Recognition of a dehydratase edge strand by a designed minibinder

The surface covered by this binder consisted of an exposed β-strand, a helix beside it and a patch near the C-terminus of the target, 3-hydroxylacyl-ACP dehydratase from Pseudomonadota. All structures and outcomes described here were computed, and none was measured.

Target sequence: MCLLDMVELWSKSEIVCRTSSHRFPDNPLRANGALGIGNGIEYAAQAMAVHGALLADQDETPAVGYLTSVRDVHWQRTRLDDISSDLTIRAERISGNNINILYNFAVLAEGATLLTGRASVMLNTENL

Starting sequence of the 90-residue minibinder: REVTGFDIVLSSKDPDDPDGLPKATLELRDEDNEVVASVTQSVEIPLNEDKRVPILIQTDDGREYVLPATFRNINGNLVMPRAPILERLN

Predicted complex (target, then binder):
Amino acid sequence: MCLLDMVELWSKSEIVCRTSSHRFPDNPLRANGALGIGNGIEYAAQAMAVHGALLADQDETPAVGYLTSVRDVHWQRTRLDDISSDLTIRAERISGNNINILYNFAVLAEGATLLTGRASVMLNTENL
Amino acid sequence: REVTGFDIVLSSKDPDDPDGLPKATLELRDEDNEVVASVTQSVEIPLNEDKRVPILIQTDDGREYVLPATFRNINGNLVMPRAPILERLN
């Protein structure tokens, strides 16, 4: 399932996406009727995937990226589904090459930070 | 101390240990970014397969959490094809 509605902006080092899917009752990530804050990491992972696809479209295409670490995750809330405004998902490339990329990510609503962290992504450039 | 964060880090098998396996280390953290609990679990997954590996962890005061991770082995590299979600069990 695609969790993101649109890309608001992107550059070589950054992507910002927006979404309303956290409010959907049939969101497949819901458990016990709620969408827990930890699901924000999947939103961030999808934003990173979109960023990788956009960068590849300008150059030779790498295949697929996969998470190899998630670090420094911190949250300010316990759930996402009760937020009436849209979420903003930001991912910023800190470092990397054509195989491994390090991103900072954040999930925000109404200018307030809800979840932050750092993720390592390995690009599957082969038929790996 | 309240759990407000975590790390999940994958490491390759030790090349000097013929019986070594890749490992996943989960650490829970508080608001001061201090480790509240830590666990390391070995993961053996055949090449290009997915395996569900629930990583269980407990704090000293009896709070229990699970990270229901899925791992994939890509050419000897352990990856997570989807973001894991830390869940409290009690």

In the starting model, the binder's first strand paired with the exposed strand, binder residues Thr4, Phe6, Ile8 and Leu10 making backbone hydrogen bonds to target residues Trp75, Val73, Val70 and Thr68, respectively. Met80, in the binder's sixth strand, added another to target Leu67. Binder Ile74 and Val79 lay against target Tyr66 and Met122, while a loop carrying binder Ala83 and Ile85 covered the target helix from Gly38 to Glu42. Each mutant was made from the best design so far, called the parent, and compared with it.

The first mutant combined Val3Thr with Met80Asn, and computed binding went down. Threonine in the binder's N-terminal loop still rested on target Trp75. Asn80 kept methionine's backbone bond and packing with target Leu67 but no longer reached target Ser69. Binder Asn75 also lost its packing on target Leu128, and binder Ala83 its hydrogen bond to target Glu42. A short amide may have covered the strand less well than methionine, although neither substitution was tested alone.

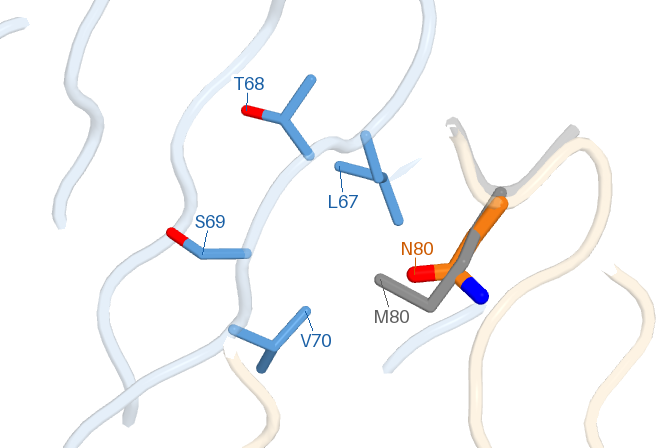
Met80Asn beside target Leu67, Thr68, Ser69 and Val70, with the old side chain in gray, the new one in orange and target residues in blue. Each close-up shows one of several predicted models, with close polar atoms joined by dashes; the discussion ignores those that don't recur across predictions.

With Ile74Tyr and Val79Met, in the fifth and sixth strands, computed binding fell. Tyr74 stayed against target Leu128 and hydrogen-bonded to its backbone, but gave up isoleucine's contacts with target Tyr66 and Met122. Met79 kept valine's contacts with those two residues and exchanged target Thr68 for Leu128. The two larger side chains may have fitted this patch less well together, despite the added hydrogen bond.

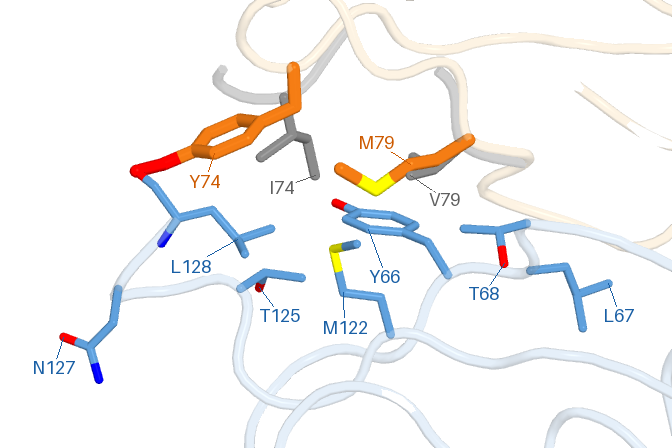
Ile74Tyr and Val79Met near target Tyr66, Thr68, Met122 and Leu128.

Leu10Ile, in the first strand, left computed binding about the same. Isoleucine lay against target Thr68 as leucine had, but the backbone hydrogen bond to that residue disappeared. This end of the strand pairing apparently contributed little.

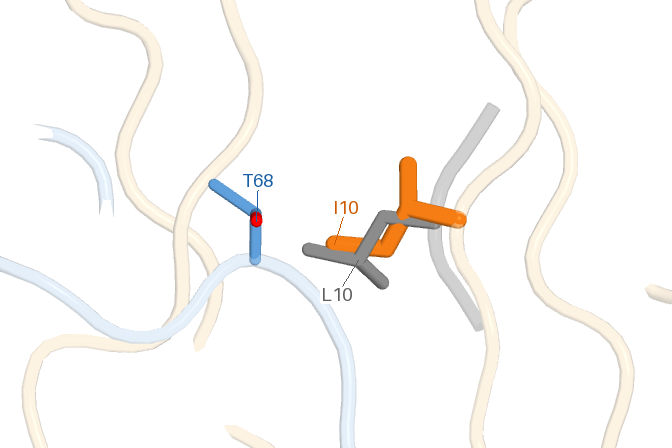
Leu10Ile next to target Thr68.

The loop substitutions Asn75Thr and Arg82Phe together made no appreciable difference to computed binding. Asn75 had touched target Leu128 and hydrogen-bonded to its backbone, whereas threonine only grazed target Glu126. Phenylalanine, like arginine before it, scarcely reached target Glu42 and Leu67. Both positions seemed peripheral.

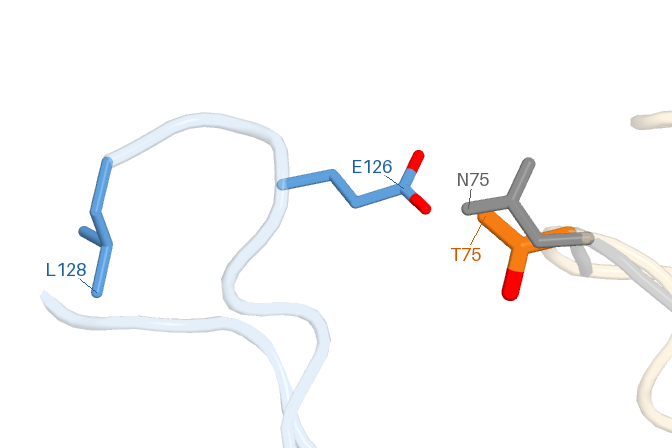
Asn75Thr with target Glu126 and Leu128.

When Arg82Lys was made alone, computed binding held steady. Lysine preserved the positive charge and a marginal contact with target Glu42, and binder Asn75 lost its packing on target Leu128 at no evident cost.

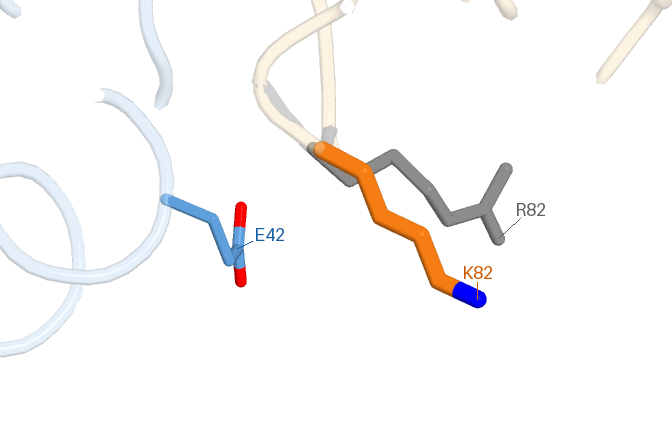
Arg82Lys near target Glu42.

Pro84Lys, in the same loop, lowered computed binding. Either residue merely brushed target Ile41, so the contacts did not explain the loss. Proline restricts the backbone, and it may have helped to hold the neighbouring binder residues Ala83 and Ile85 against the helix.

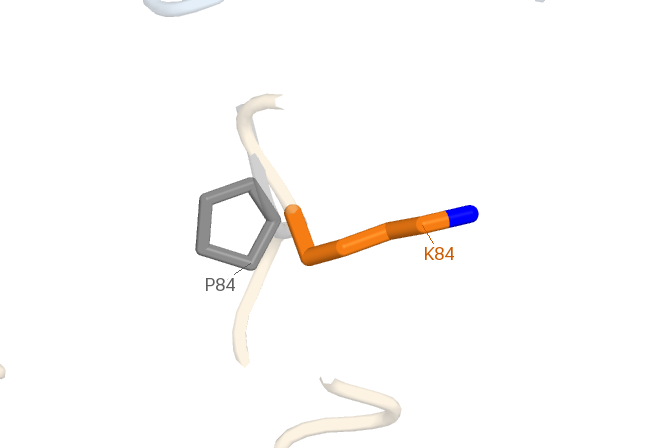
Pro84Lys, with no target residue close enough to be drawn.

After Val9Ala, in the first strand, computed binding was essentially unchanged. Valine had leaned on target Arg71, while alanine made only glancing contact with it and with target Thr68 and Ser69. The valine packing therefore appeared dispensable.

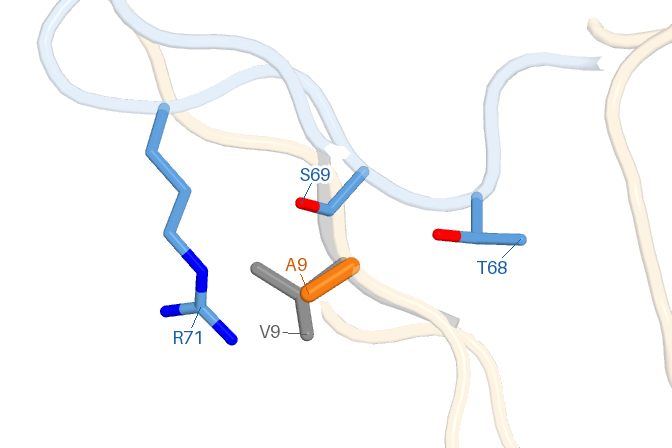
Val9Ala opposite target Thr68, Ser69 and Arg71.

Pairing Gly5Ala in the first strand with Val79Ile in the sixth brought computed binding down. The new methyl group of Ala5 met target His74, which glycine had hardly touched, and binder Asn33 lost both its hydrogen bond and its packing with that histidine. Ile79 stayed on target Tyr66 and Thr68 but lost target Met122. Added bulk may have disturbed a close fit at either site.

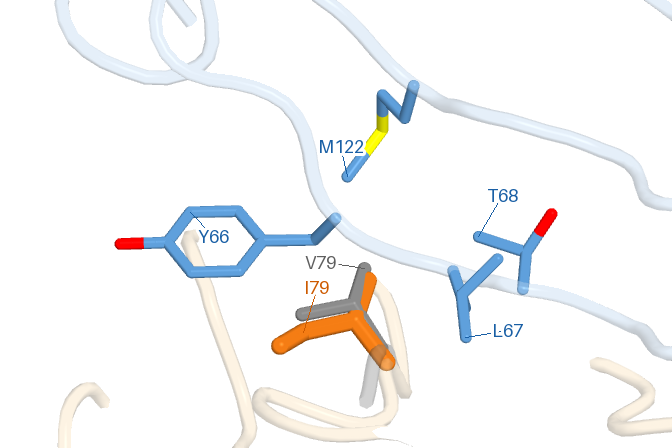
Val79Ile among target Tyr66, Leu67, Thr68 and Met122.

Ile8Phe, in the first strand, sent computed binding up by a large margin. The backbone bond to target Val70 remained, but phenylalanine did not retain isoleucine's packing on that residue. Binder Phe6 now lay against it instead, and binder Asn75 lost its packing on target Leu128. These changes did not readily account for so large a gain, though the ring may have altered how the strand was seated. This mutant became the parent.

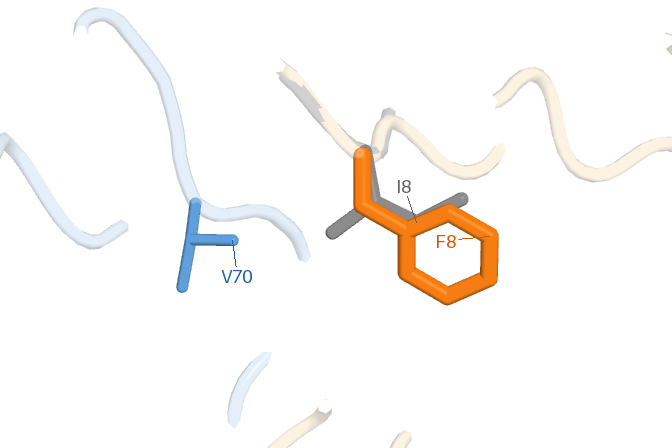
Ile8Phe beside target Val70.

On the Phe8 parent, Arg72Lys in the fifth strand had little effect on computed binding. A hydrogen bond from arginine to target Tyr66 gave way to packing by lysine, so that bond did not seem essential. Binder Phe6 also lost contact with target Val70, which argued against this contact as the source of the preceding gain.

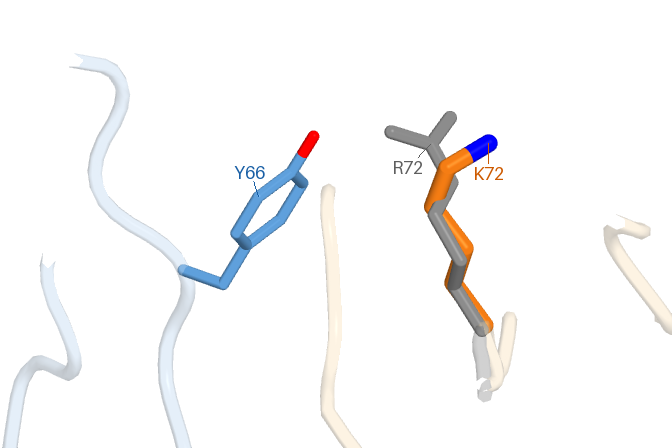
Arg72Lys next to target Tyr66.

Val9Ala was repeated in this background, and computed binding again stayed level. Valine's packing on target Ser69 and Arg71 dwindled to slight contact. Elsewhere, binder Ile74 reached target Thr125 and binder Asn75 and Asn77 settled against target Leu128, without net benefit.

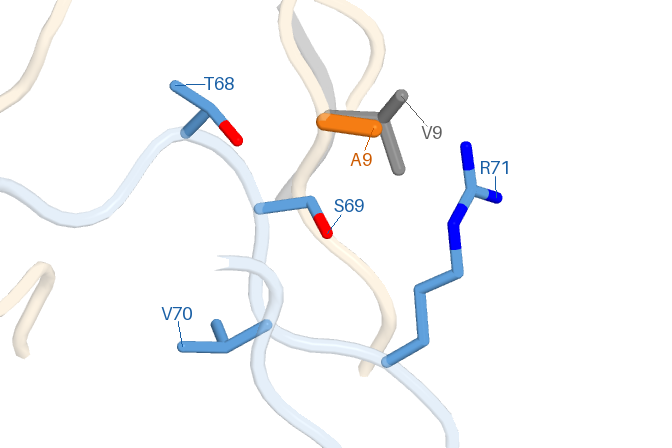
Val9Ala with target Thr68, Ser69, Val70 and Arg71.

For the mutant carrying Val9Phe and Leu86Trp, computed binding dropped. Phe9 kept contact with target Arg71 but not Ser69. Trp86, in the binder's C-terminal loop, lay against target Trp75, which leucine had only skimmed. However, binder Pro84 lost the packing on target Val70 that it had in this parent, and binder Ile85 came off target Gly38. The large indole may have displaced the loop, but its effect could not be separated from that of Phe9.

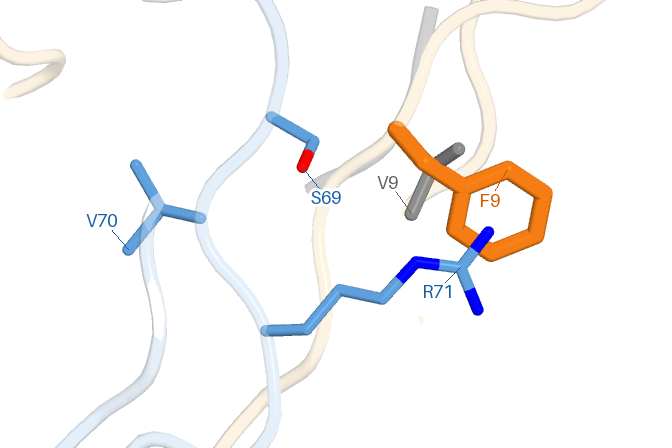
Val9Phe facing target Ser69, Val70 and Arg71.

Phe8Leu together with Arg29Lys reduced computed binding. Leu8 preserved the backbone bond to target Val70, although binder Val9 lost its packing on target Ser69. Lys29, in the second strand, just reached target His74, whereas arginine had made no lasting contact. Given the earlier result with Ile8Phe alone, removal of the ring was the likelier cause.

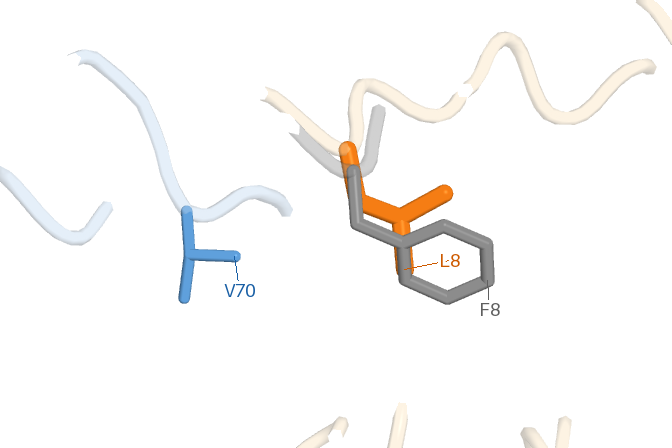
Phe8Leu beside target Val70.

With Met80Phe, computed binding went down. Phenylalanine reproduced methionine's backbone bond to target Leu67 and its packing on target Leu67, Thr68 and Ser69. Nearby, however, binder Val9 left target Ser69, and binder Leu10 lost both its backbone bond and its packing with target Thr68. The rigid ring may have crowded the first strand where flexible methionine could adapt.

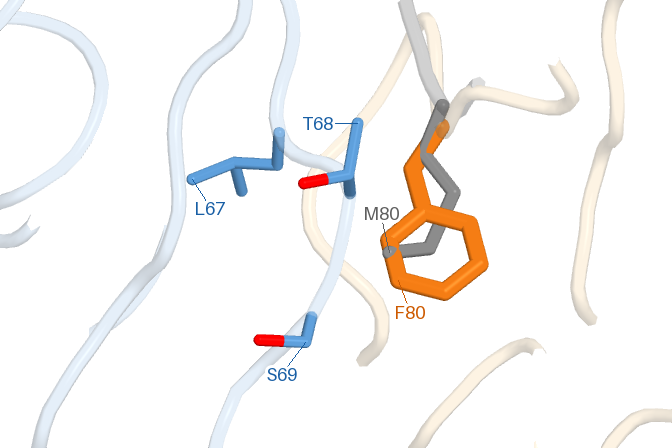
Met80Phe against target Leu67, Thr68 and Ser69.

Val9Ser left computed binding much as it was. Serine replaced packing on target Ser69 and Arg71 with a hydrogen bond to the arginine. Binder Leu10 again lost its hold on target Thr68, while binder Ile74 and Asn75 gained contacts with target Thr125 and Leu128, respectively. Either the gains compensated, or the Leu10 contacts were not the whole explanation for Met80Phe.

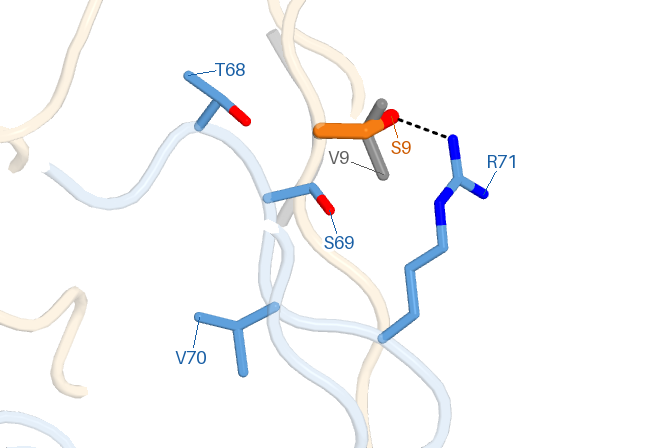
Val9Ser near target Thr68, Ser69, Val70 and Arg71.

Leu86Ala, in the C-terminal loop, produced no clear change in computed binding. Alanine sat against target Gly38, in place of leucine's faint contact with target Trp75. Binder Arg72 gained some packing, and binder Phe6 and Met80 lost some. A large side chain seemed unnecessary here.

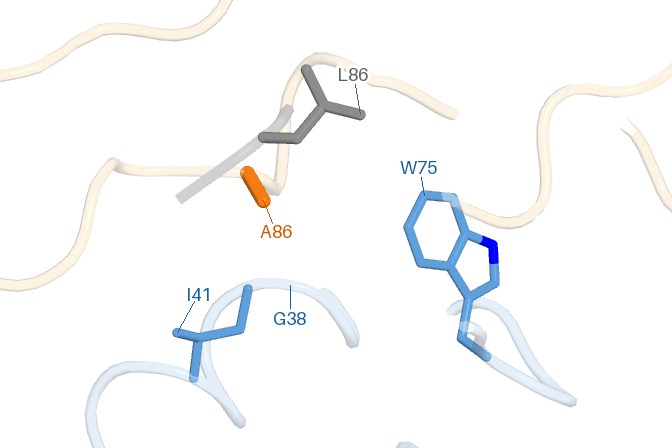
Leu86Ala with target Gly38, Ile41 and Trp75.

When Phe6Met and Asn77Ile were introduced together, computed binding went up. In the first strand, Met6 kept the backbone bond to target Val73 and the packing on target Val73 and Trp75, but gave up target Ile41 and Val70. In the sixth strand, Ile77 touched both target Met122 and Leu128, where asparagine had touched only the methionine. Binder Ile74, Asn75 and Leu86 gained packing on target Thr125, Leu128 and Trp75, respectively, while binder Val79 lost target Met122. Isoleucine plausibly suited its two nonpolar partners better than an amide did, but neither substitution was tested alone. Both were carried forward with Phe8 in the new parent.

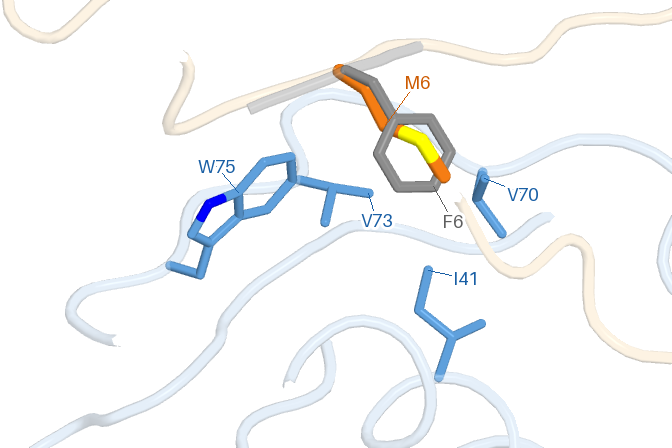
Phe6Met among target Ile41, Val70, Val73 and Trp75.

Glu44Asp had no notable effect on computed binding, and the parent was retained. The substitution shortened a loop side chain while preserving its charge, and neither residue made persistent contact with the target.

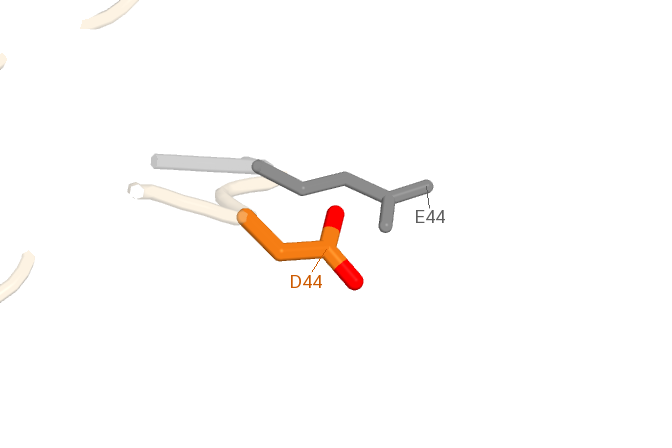
Glu44Asp, with no target residue near enough to be shown.

The best design overall carried Phe6Met, Ile8Phe and Asn77Ile. Its computed binding was far above that of the starting design, and its interface was predicted with confidence.

Final sequence: REVTGMDFVLSSKDPDDPDGLPKATLELRDEDNEVVASVTQSVEIPLNEDKRVPILIQTDDGREYVLPATFRNINGILVMPRAPILERLN

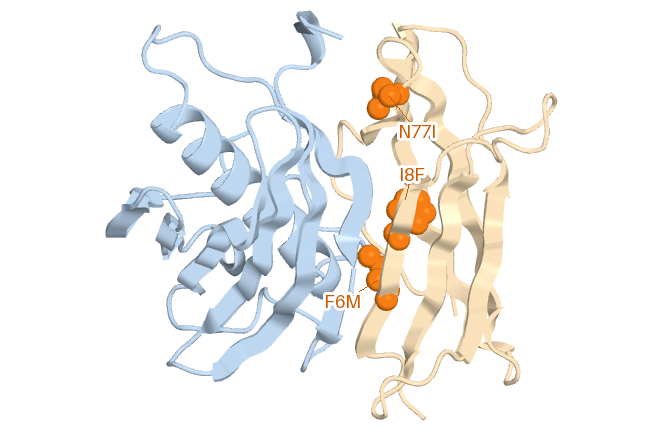
The final complex, with the target in pale blue, the binder in pale orange and the side chains that differ from the start as orange spheres.

The predictions favored a binder that paired with the target's exposed strand through the backbone of binder positions 4, 6, 8 and 80, with the bond at position 10 more expendable, and that covered the adjoining surface with mostly nonpolar side chains. The clearest preference was for phenylalanine at binder position 8. Methionine at 6 and isoleucine at 77 were favored as a pair, the first against target Val73 and Trp75 and the second against target Met122 and Leu128. The models also favored keeping binder Ile74 and Val79 on target Tyr66, flexible Met80 over target Leu67 to Ser69, and Pro84 in the loop covering the helix. Binder position 9 accepted small side chains, polar or not, and positions 44, 72, 75 and 82 tolerated the substitutions tried.

The changes to avoid, by these predictions, were phenylalanine at binder position 80 and lysine at 84. Double mutants gave less certain warnings against leucine at 8, asparagine at 80 and extra bulk at 5, 9, 74, 79 or 86, where a new contact often came at the expense of an existing one.